Nanobody mutations against a HicB-like antitoxin domain

The target was the HicB-like antitoxin of toxin-antitoxin system domain-containing protein from the Patescibacteria group.

Target sequence: MSKNVEYRIEYEIDKETAQVTATVPELNHVSSFGDSFAEAESNVKEAALGYLEMLAKTQHEVPKPAFQTEGTYLKLFIPKIA

Starting nanobody (numbered sequentially along the chain): EVQLVESGGGLVQPGGSLRLSCAASGSISSIDIQAWYRQAPGKGRELVAGILSDGDTAYADSVKGRFTISRDNAKNTLYLQMNSLRPEDTAVYYCAFFILPTVEETIALYWGQGTLVTVSS

Modelled complex:
Amino acid sequence: MSKNVEYRIEYEIDKETAQVTATVPELNHVSSFGDSFAEAESNVKEAALGYLEMLAKTQHEVPKPAFQTEGTYLKLFIPKIA
Amino acid sequence: EVQLVESGGGLVQPGGSLRLSCAASGSISSIDIQAWYRQAPGKGRELVAGILSDGDTAYADSVKGRFTISRDNAKNTLYLQMNSLRPEDTAVYYCAFFILPTVEETIALYWGQGTLVTVSS
Repeated sequence: MSKNVEYRIEYEIDKETAQVTATVPELNHVSSFGDSFAEAESNVKEAALGYLEMLAKTQHEVPKPAFQTEGTYLKLFIPKIA
Repeated sequence: EVQLVESGGGLVQPGGSLRLSCAASGSISSIDIQAWYRQAPGKGRELVAGILSDGDTAYADSVKGRFTISRDNAKNTLYLQMNSLRPEDTAVYYCAFFILPTVEETIALYWGQGTLVTVSS
């Protein structure tokens, strides 16, 4: 039912806006931005959780986290998957 | 650049109906997920209803059978028909679109400003 999942998160600074962009490649490249790494992480977590909730509630497959050994990970709690 | 504007909120008696609209404007190449959320005073935001690009829909248990989500893809507009309204439905309602540009691999979440729905005698 509910479970914790971890997806790799990538950060970059947008040279045009100087904002930090956070992207979750394994979750259909959901992204967001902020004025700091912490803000970008918070915003992308909100987007990722909303995306996952819709996939779960419509019984679509939740993307399987890629096998990764290094990097920064976003930890998410999915209240209901199936 | 992309803007979402909700409309249709207001004061309505229990048992009444309202229809919310959310129009998206700006440079939009495609839309993945469209949803309505609501936030009552002192509570967290919750999903009310959503519709995926393939047309599949989801509803919160508390609104099933009373609310219907629909859309007009030609106008980039999302609707929420709310029937049999109850005082517990009182909240600020927000639309949210997940947009995936066709030449990019990135989905971004956009929120509207919110429209207040008050259900009271």

Every structure and outcome here came from computational prediction, with nothing measured in an assay.

Mutant 1. I33→R/L52→Y/T106→K was predicted to be deleterious relative to the starting nanobody, which remained the working design. Binder I33 (CDR1) had packed against target Y51 and M54, binder L52 (CDR2) against target M54, T58 and H60, and binder T106 (CDR3) against target S31. The mutant could not be placed reliably. A charge and a bulky ring may have suited the largely nonpolar helix face poorly, but the mutations were not tested separately.

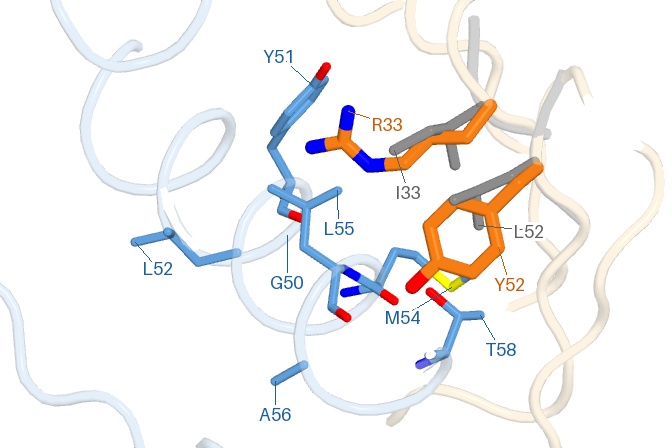
Binder L52→Y and I33→R, laid onto the earlier pose near target Y51, M54 and T58, with old side chains gray, new ones orange and target residues blue. Each close-up shows one of several predicted models, with close polar atoms joined by dashes; the description keeps to bonds found in a majority of the models.

Mutant 2. T57→Y/A108→F outperformed the working design in silico by a wide margin and replaced it. In CDR3, A108 had only grazed target S31, whereas phenylalanine lay along target strand residues S31, S32 and F33. Binder position 57 in CDR2 hardly reached target T58 with either side chain, and binder I107 lost a hydrogen bond from its backbone to target S31. The new aromatic packing was the likelier source of the gain, though this pair could not establish that.

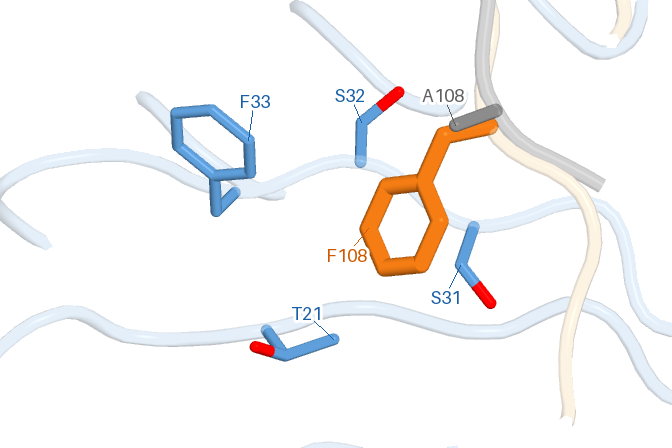
Binder A108→F beside target T21, S31, S32 and F33.

Mutant 3. L52→V/L109→N was computed to be strongly unfavorable and was discarded. Binder L52 had covered target M54, T58 and H60, and binder L109 in CDR3 had rested on target helix residue A47. No dependable binding pose emerged. Valine's shorter reach or asparagine's polar amide could each have weakened a hydrophobic contact.

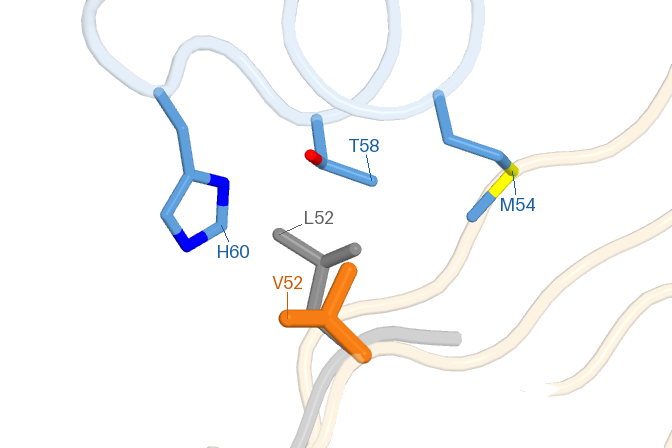
Binder L52→V with target M54, T58 and H60.

Mutant 4. I51→T/F108→A fell far below the working design in silico and was dropped. Binder position 51 in CDR2 stayed at the fringe of target M54. Returning binder position 108 to alanine gave up the packing on target S31, S32 and F33, leaving only a glancing contact with S31. This pointed again to the ring, although threonine might also have disturbed the nanobody's own packing.

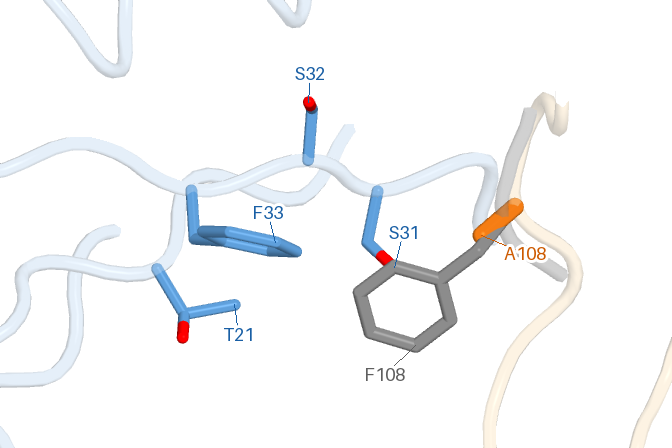
Binder F108→A beside target T21, S31, S32 and F33.

Mutant 5. I33→F/I51→L/I107→R was predicted to be highly deleterious and was not kept. Binder I107 in CDR3 had packed on target N28 while its backbone hydrogen-bonded to that of target H29 and S31, in the manner of paired strands. Binder I33 had met target Y51 and M54, and binder I51 had scarcely reached M54. With no trustworthy model of the complex, crowding at the helix could not be distinguished from disruption at the strand.

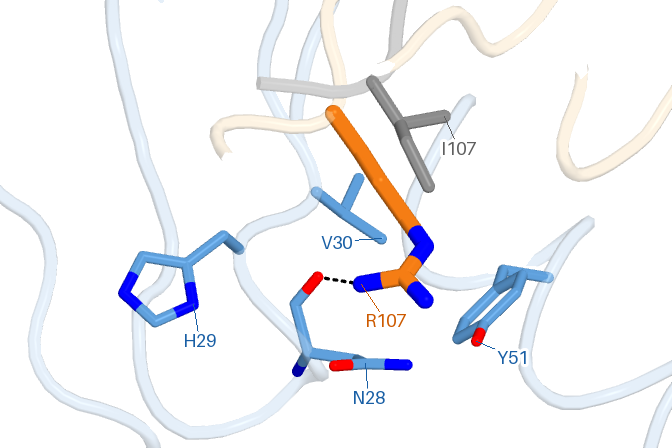
Binder I107→R among target N28, H29, V30 and Y51.

Mutant 6. D54→N/A58→G/F108→P underperformed badly in silico, leaving the working design unchanged. In CDR2, D54 had hydrogen-bonded to target H60 and A58 had packed on target K57, while F108 in CDR3 had covered target S31 to F33. The mutant's position was too uncertain to assign contacts. Proline removed the aromatic group and constrained the backbone beside the strand pairing, a plausible cause, though the lost charge and methyl group may have contributed.

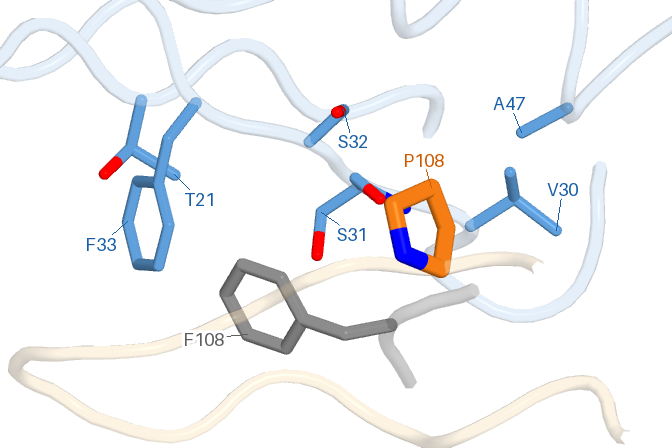
Binder F108→P near target S31, S32, F33 and A47.

Mutant 7. F98→Y was computed to be favorable and became the working design. Binder F98 in CDR3 had packed between target strand residue V30 and helix residues A47, G50 and Y51. Tyrosine kept this packing except at G50 and added hydrogen bonds to the target backbone at A47 and Y51. As the only mutation, it accounted for the gain, probably because its hydroxyl found polar partners while the ring stayed in place.

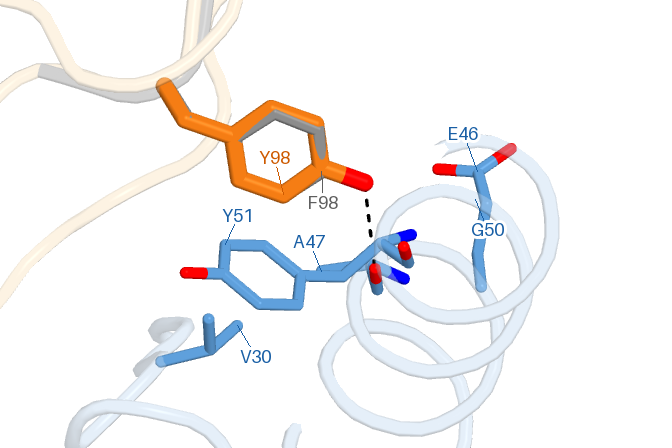
Binder F98→Y among target V30, A47, G50 and Y51.

Mutant 8. L52→F/E104→N/L109→I was predicted to be severely deleterious and was set aside. The binder leucines had packed on target M54, T58 and H60 (L52) and on target A47 (L109), whereas binder E104 in CDR3 had only brushed target F33. The prediction settled on no clear pose. Both leucine replacements remained hydrophobic, so a mismatch of shape was possible, but the cause was unresolved.

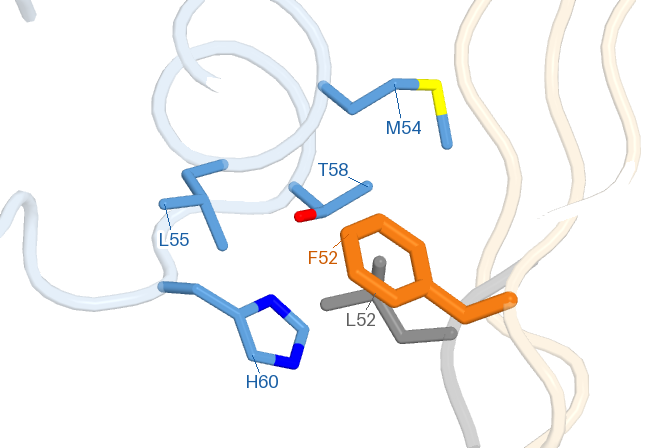
Binder L52→F near target M54, L55, T58 and H60.

Mutant 9. E104→D/I107→P was computed to be very unfavorable and was not carried forward. Binder E104 had made little contact with target F33, but the backbone of binder I107 had paired with target H29 and S31. The complex could not be modelled with confidence. Proline lacks a backbone amide hydrogen, which made broken strand pairing the likelier explanation, although aspartate was not tested alone.

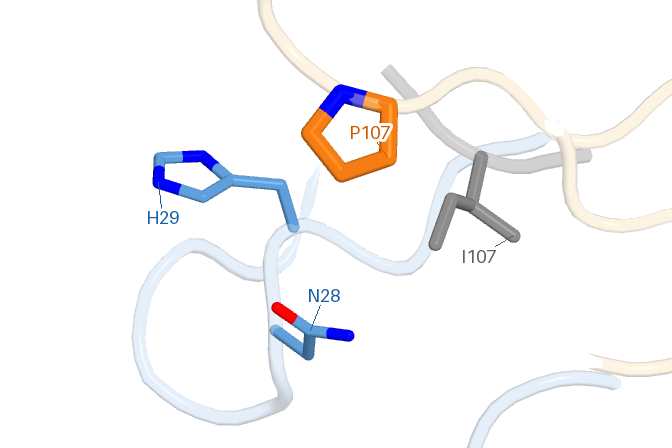
Binder I107→P beside target N28 and H29.

Mutant 10. D32→E/L52→M/T106→K was predicted to be beneficial, and all three mutations entered the working design. Binder T106 had packed on target H29 and hydrogen-bonded to target S31. Lysine instead reached across the sheet, packing on target T21, T23 and S31 and forming a salt bridge with target E12. Binder M52 kept leucine's contacts with target M54, T58 and H60. In CDR1, E32 gave up aspartate's hydrogen bonds to target N28 and Y51 and its packing on Y51, retaining only a slight touch on N28. Lysine's length and charge offered a plausible explanation, but no mutation was isolated, and T106→K had also been part of the unfavorable mutant 1.

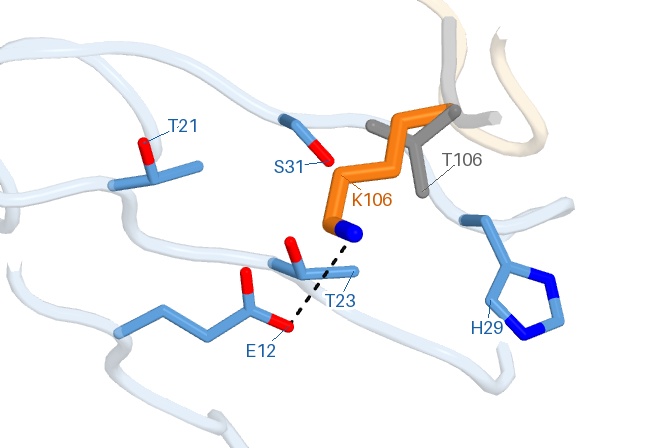
Binder T106→K with target E12, T21, T23, H29 and S31.

Mutant 11. G50→R/I51→F underperformed the working design by a large margin in silico and was rejected. Both CDR2 residues had been only marginally in contact with target M54, and the mutant had no reliable placement. The old contacts explained little. Large side chains may have crowded the target helix or the nanobody itself, and arginine brought a positive charge toward target K57.

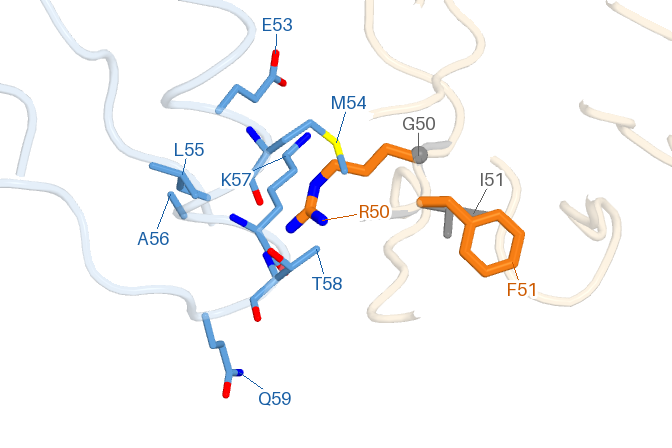
Binder G50→R and I51→F, laid onto the earlier pose near target E53, M54, K57 and T58.

Mutant 12. A58→Y/K106→N/I107→V was predicted to be neutral, so the working design stood. Binder N106 lost the salt bridge to target E12 but hydrogen-bonded to target T23 and S31. Binder V107 preserved the backbone pairing with target H29 and S31 while its packing moved from target N28 to V30, and binder Y58 rested on target K57 as alanine had. The salt bridge thus appeared replaceable, at least in this combination.

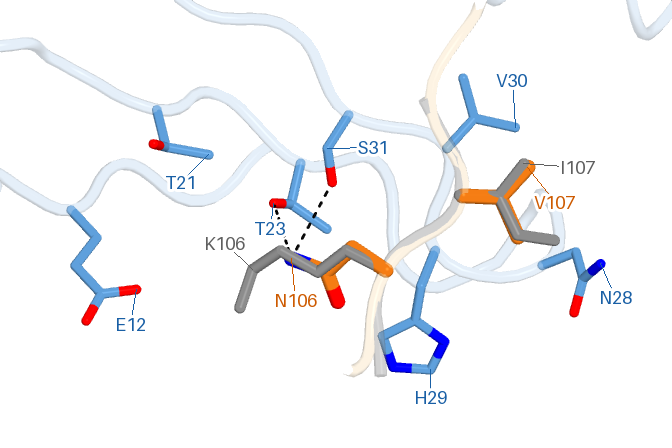
Binder K106→N and I107→V near target E12, T23, N28, V30 and S31.

Mutant 13. G50→K/F108→G was computed to be markedly unfavorable and was abandoned. Binder G50 had sat just within reach of target M54, and binder F108 had packed on target S31, S32 and F33. No convincing pose was found. Stripping the ring from the strand contact could have been enough, but a long, charged side chain beside the target helix was also suspect.

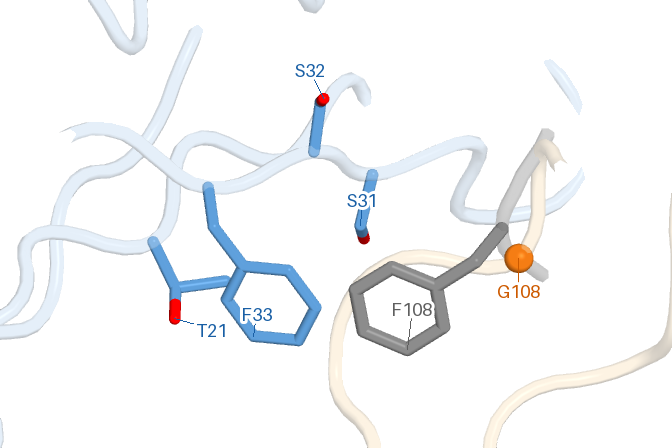
Binder F108→G, laid onto the earlier pose beside target T21, S31, S32 and F33.

Mutant 14. I33→W/E105→S underperformed in silico and was not adopted. Binder I33 had packed on target Y51 and M54, whereas tryptophan met M54 and T58 and lost Y51. Binder position 105 in CDR3 remained peripheral, with serine skimming target N28 and H29. Binder D56 gained a hydrogen bond to target H60, which evidently did not compensate. The indole may have been too large for isoleucine's place, though the lost glutamate could also have mattered.

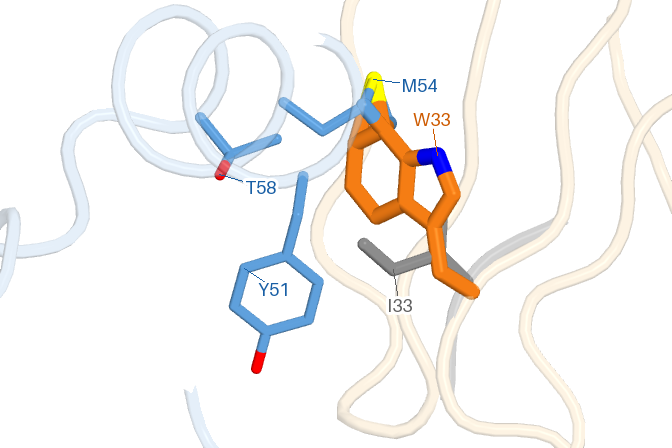
Binder I33→W against target Y51, M54 and T58.

Mutant 15. D56→I made no appreciable difference in silico, and aspartate was retained. This CDR2 residue had packed on target H60, and isoleucine added contact with target T58. Trading a charge for a hydrophobic group with so little effect suggested a tolerant position at the edge of the interface.

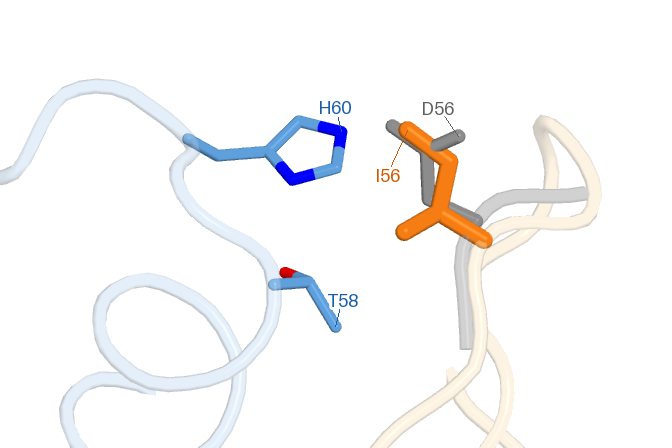
Binder D56→I beside target T58 and H60.

Mutant 16. Y57→T was computed to be neutral, and the working design kept tyrosine. Either binder residue made only faint contact with target T58, and binder K106 lost its packing on target T23 without evident cost. Because this reversal isolated position 57, it supported A108→F as the main source of the gain in mutant 2.

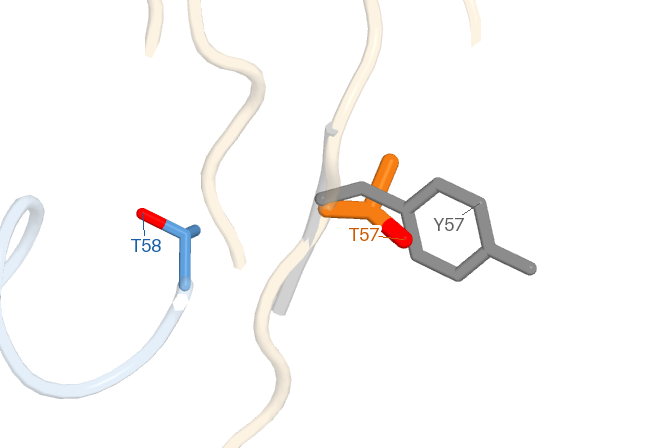
Binder Y57→T near target T58.

Mutant 17. G50→F/F108→Y/L109→I was predicted to be deleterious and was not retained. Binder F50 gained packing on target M54, K57 and T58, but binder M52 lost M54. Binder Y108 kept target S31 and F33 and exchanged S32 for T21, which binder K106 no longer touched. Binder I109 stayed on target A47 and added a backbone hydrogen bond with the backbone of target S31. The new rings may have displaced useful neighbors, offsetting the contacts they added.

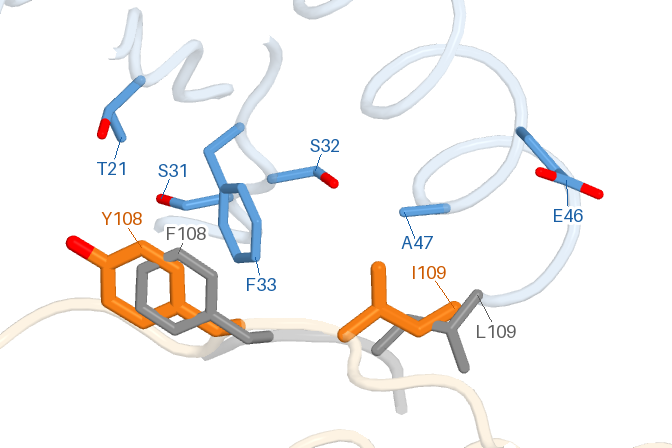
Binder F108→Y and L109→I near target T21, S31, F33 and A47.

Mutant 18. I33→L/F108→G/L109→I was computed to be strongly unfavorable, and the working design was kept. Binder L33 still packed on target Y51 and M54, binder I109 still met target A47, and binder E32 gained contact with target Y51. Binder G108, however, hardly reached target S31 and lost S32 and F33. With the other contacts preserved, the missing ring was the most likely cause.

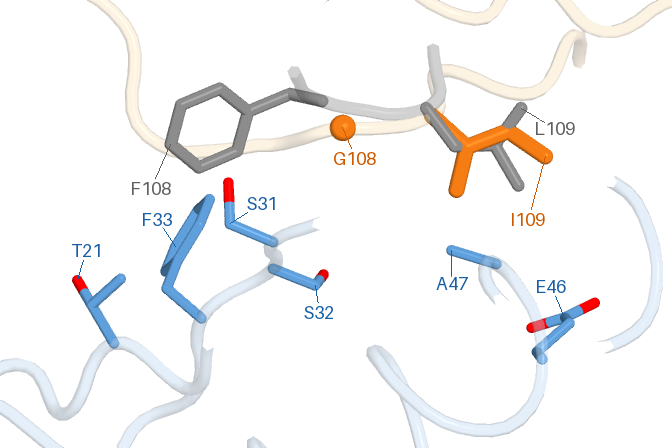
Binder F108→G and L109→I near target S31, S32, F33 and A47.

The best design overall was mutant 10, which carried D32→E/L52→M/T57→Y/F98→Y/T106→K/A108→F. It far outperformed the starting nanobody in silico, and its interface was predicted with confidence.

Final sequence: EVQLVESGGGLVQPGGSLRLSCAASGSISSIEIQAWYRQAPGKGRELVAGIMSDGDYAYADSVKGRFTISRDNAKNTLYLQMNSLRPEDTAVYYCAFYILPTVEEKIFLYWGQGTLVTVSS

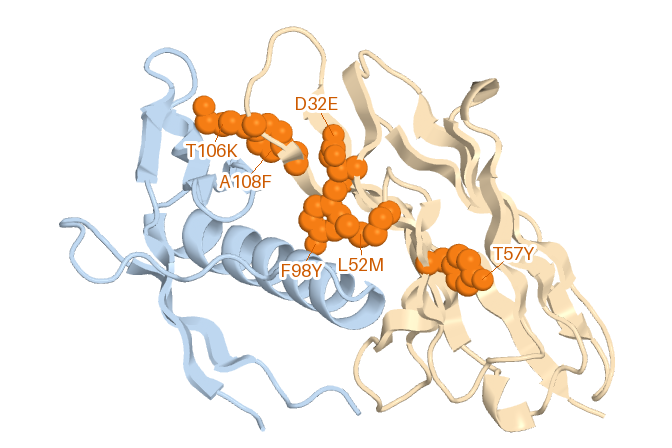
The whole final complex, with the target pale blue, the binder pale orange and side chains that differ from the start as orange spheres.

Along the target's sheet, the predictions favored a CDR3 that paired backbones with target H29 and S31 through binder position 107, where isoleucine or valine served, and laid phenylalanine 108 over target S31 to F33. Every mutant that replaced this phenylalanine fared worse, though always alongside other mutations. Binder position 106 suited a polar side chain, either lysine reaching target E12 or asparagine bonding to target T23 and S31. Between strand and helix, tyrosine at binder position 98 was the one improvement shown in isolation.

On the target helix, the predictions favored medium-sized hydrophobic binder residues: I33 on target Y51 and M54, leucine or methionine 52 on target M54, T58 and H60, and L109 on target A47. Binder framework L47 against target E53, M54 and K57, and the hydrogen bond from binder D54 to target H60, completed this side, while binder positions 56 and 57 tolerated change. Judging from combined mutations, the binder changes to avoid were proline at 107 or 108, a small residue at 108, arginine at 33 or 107, aromatic rings at 33 or 52, and large side chains in place of G50.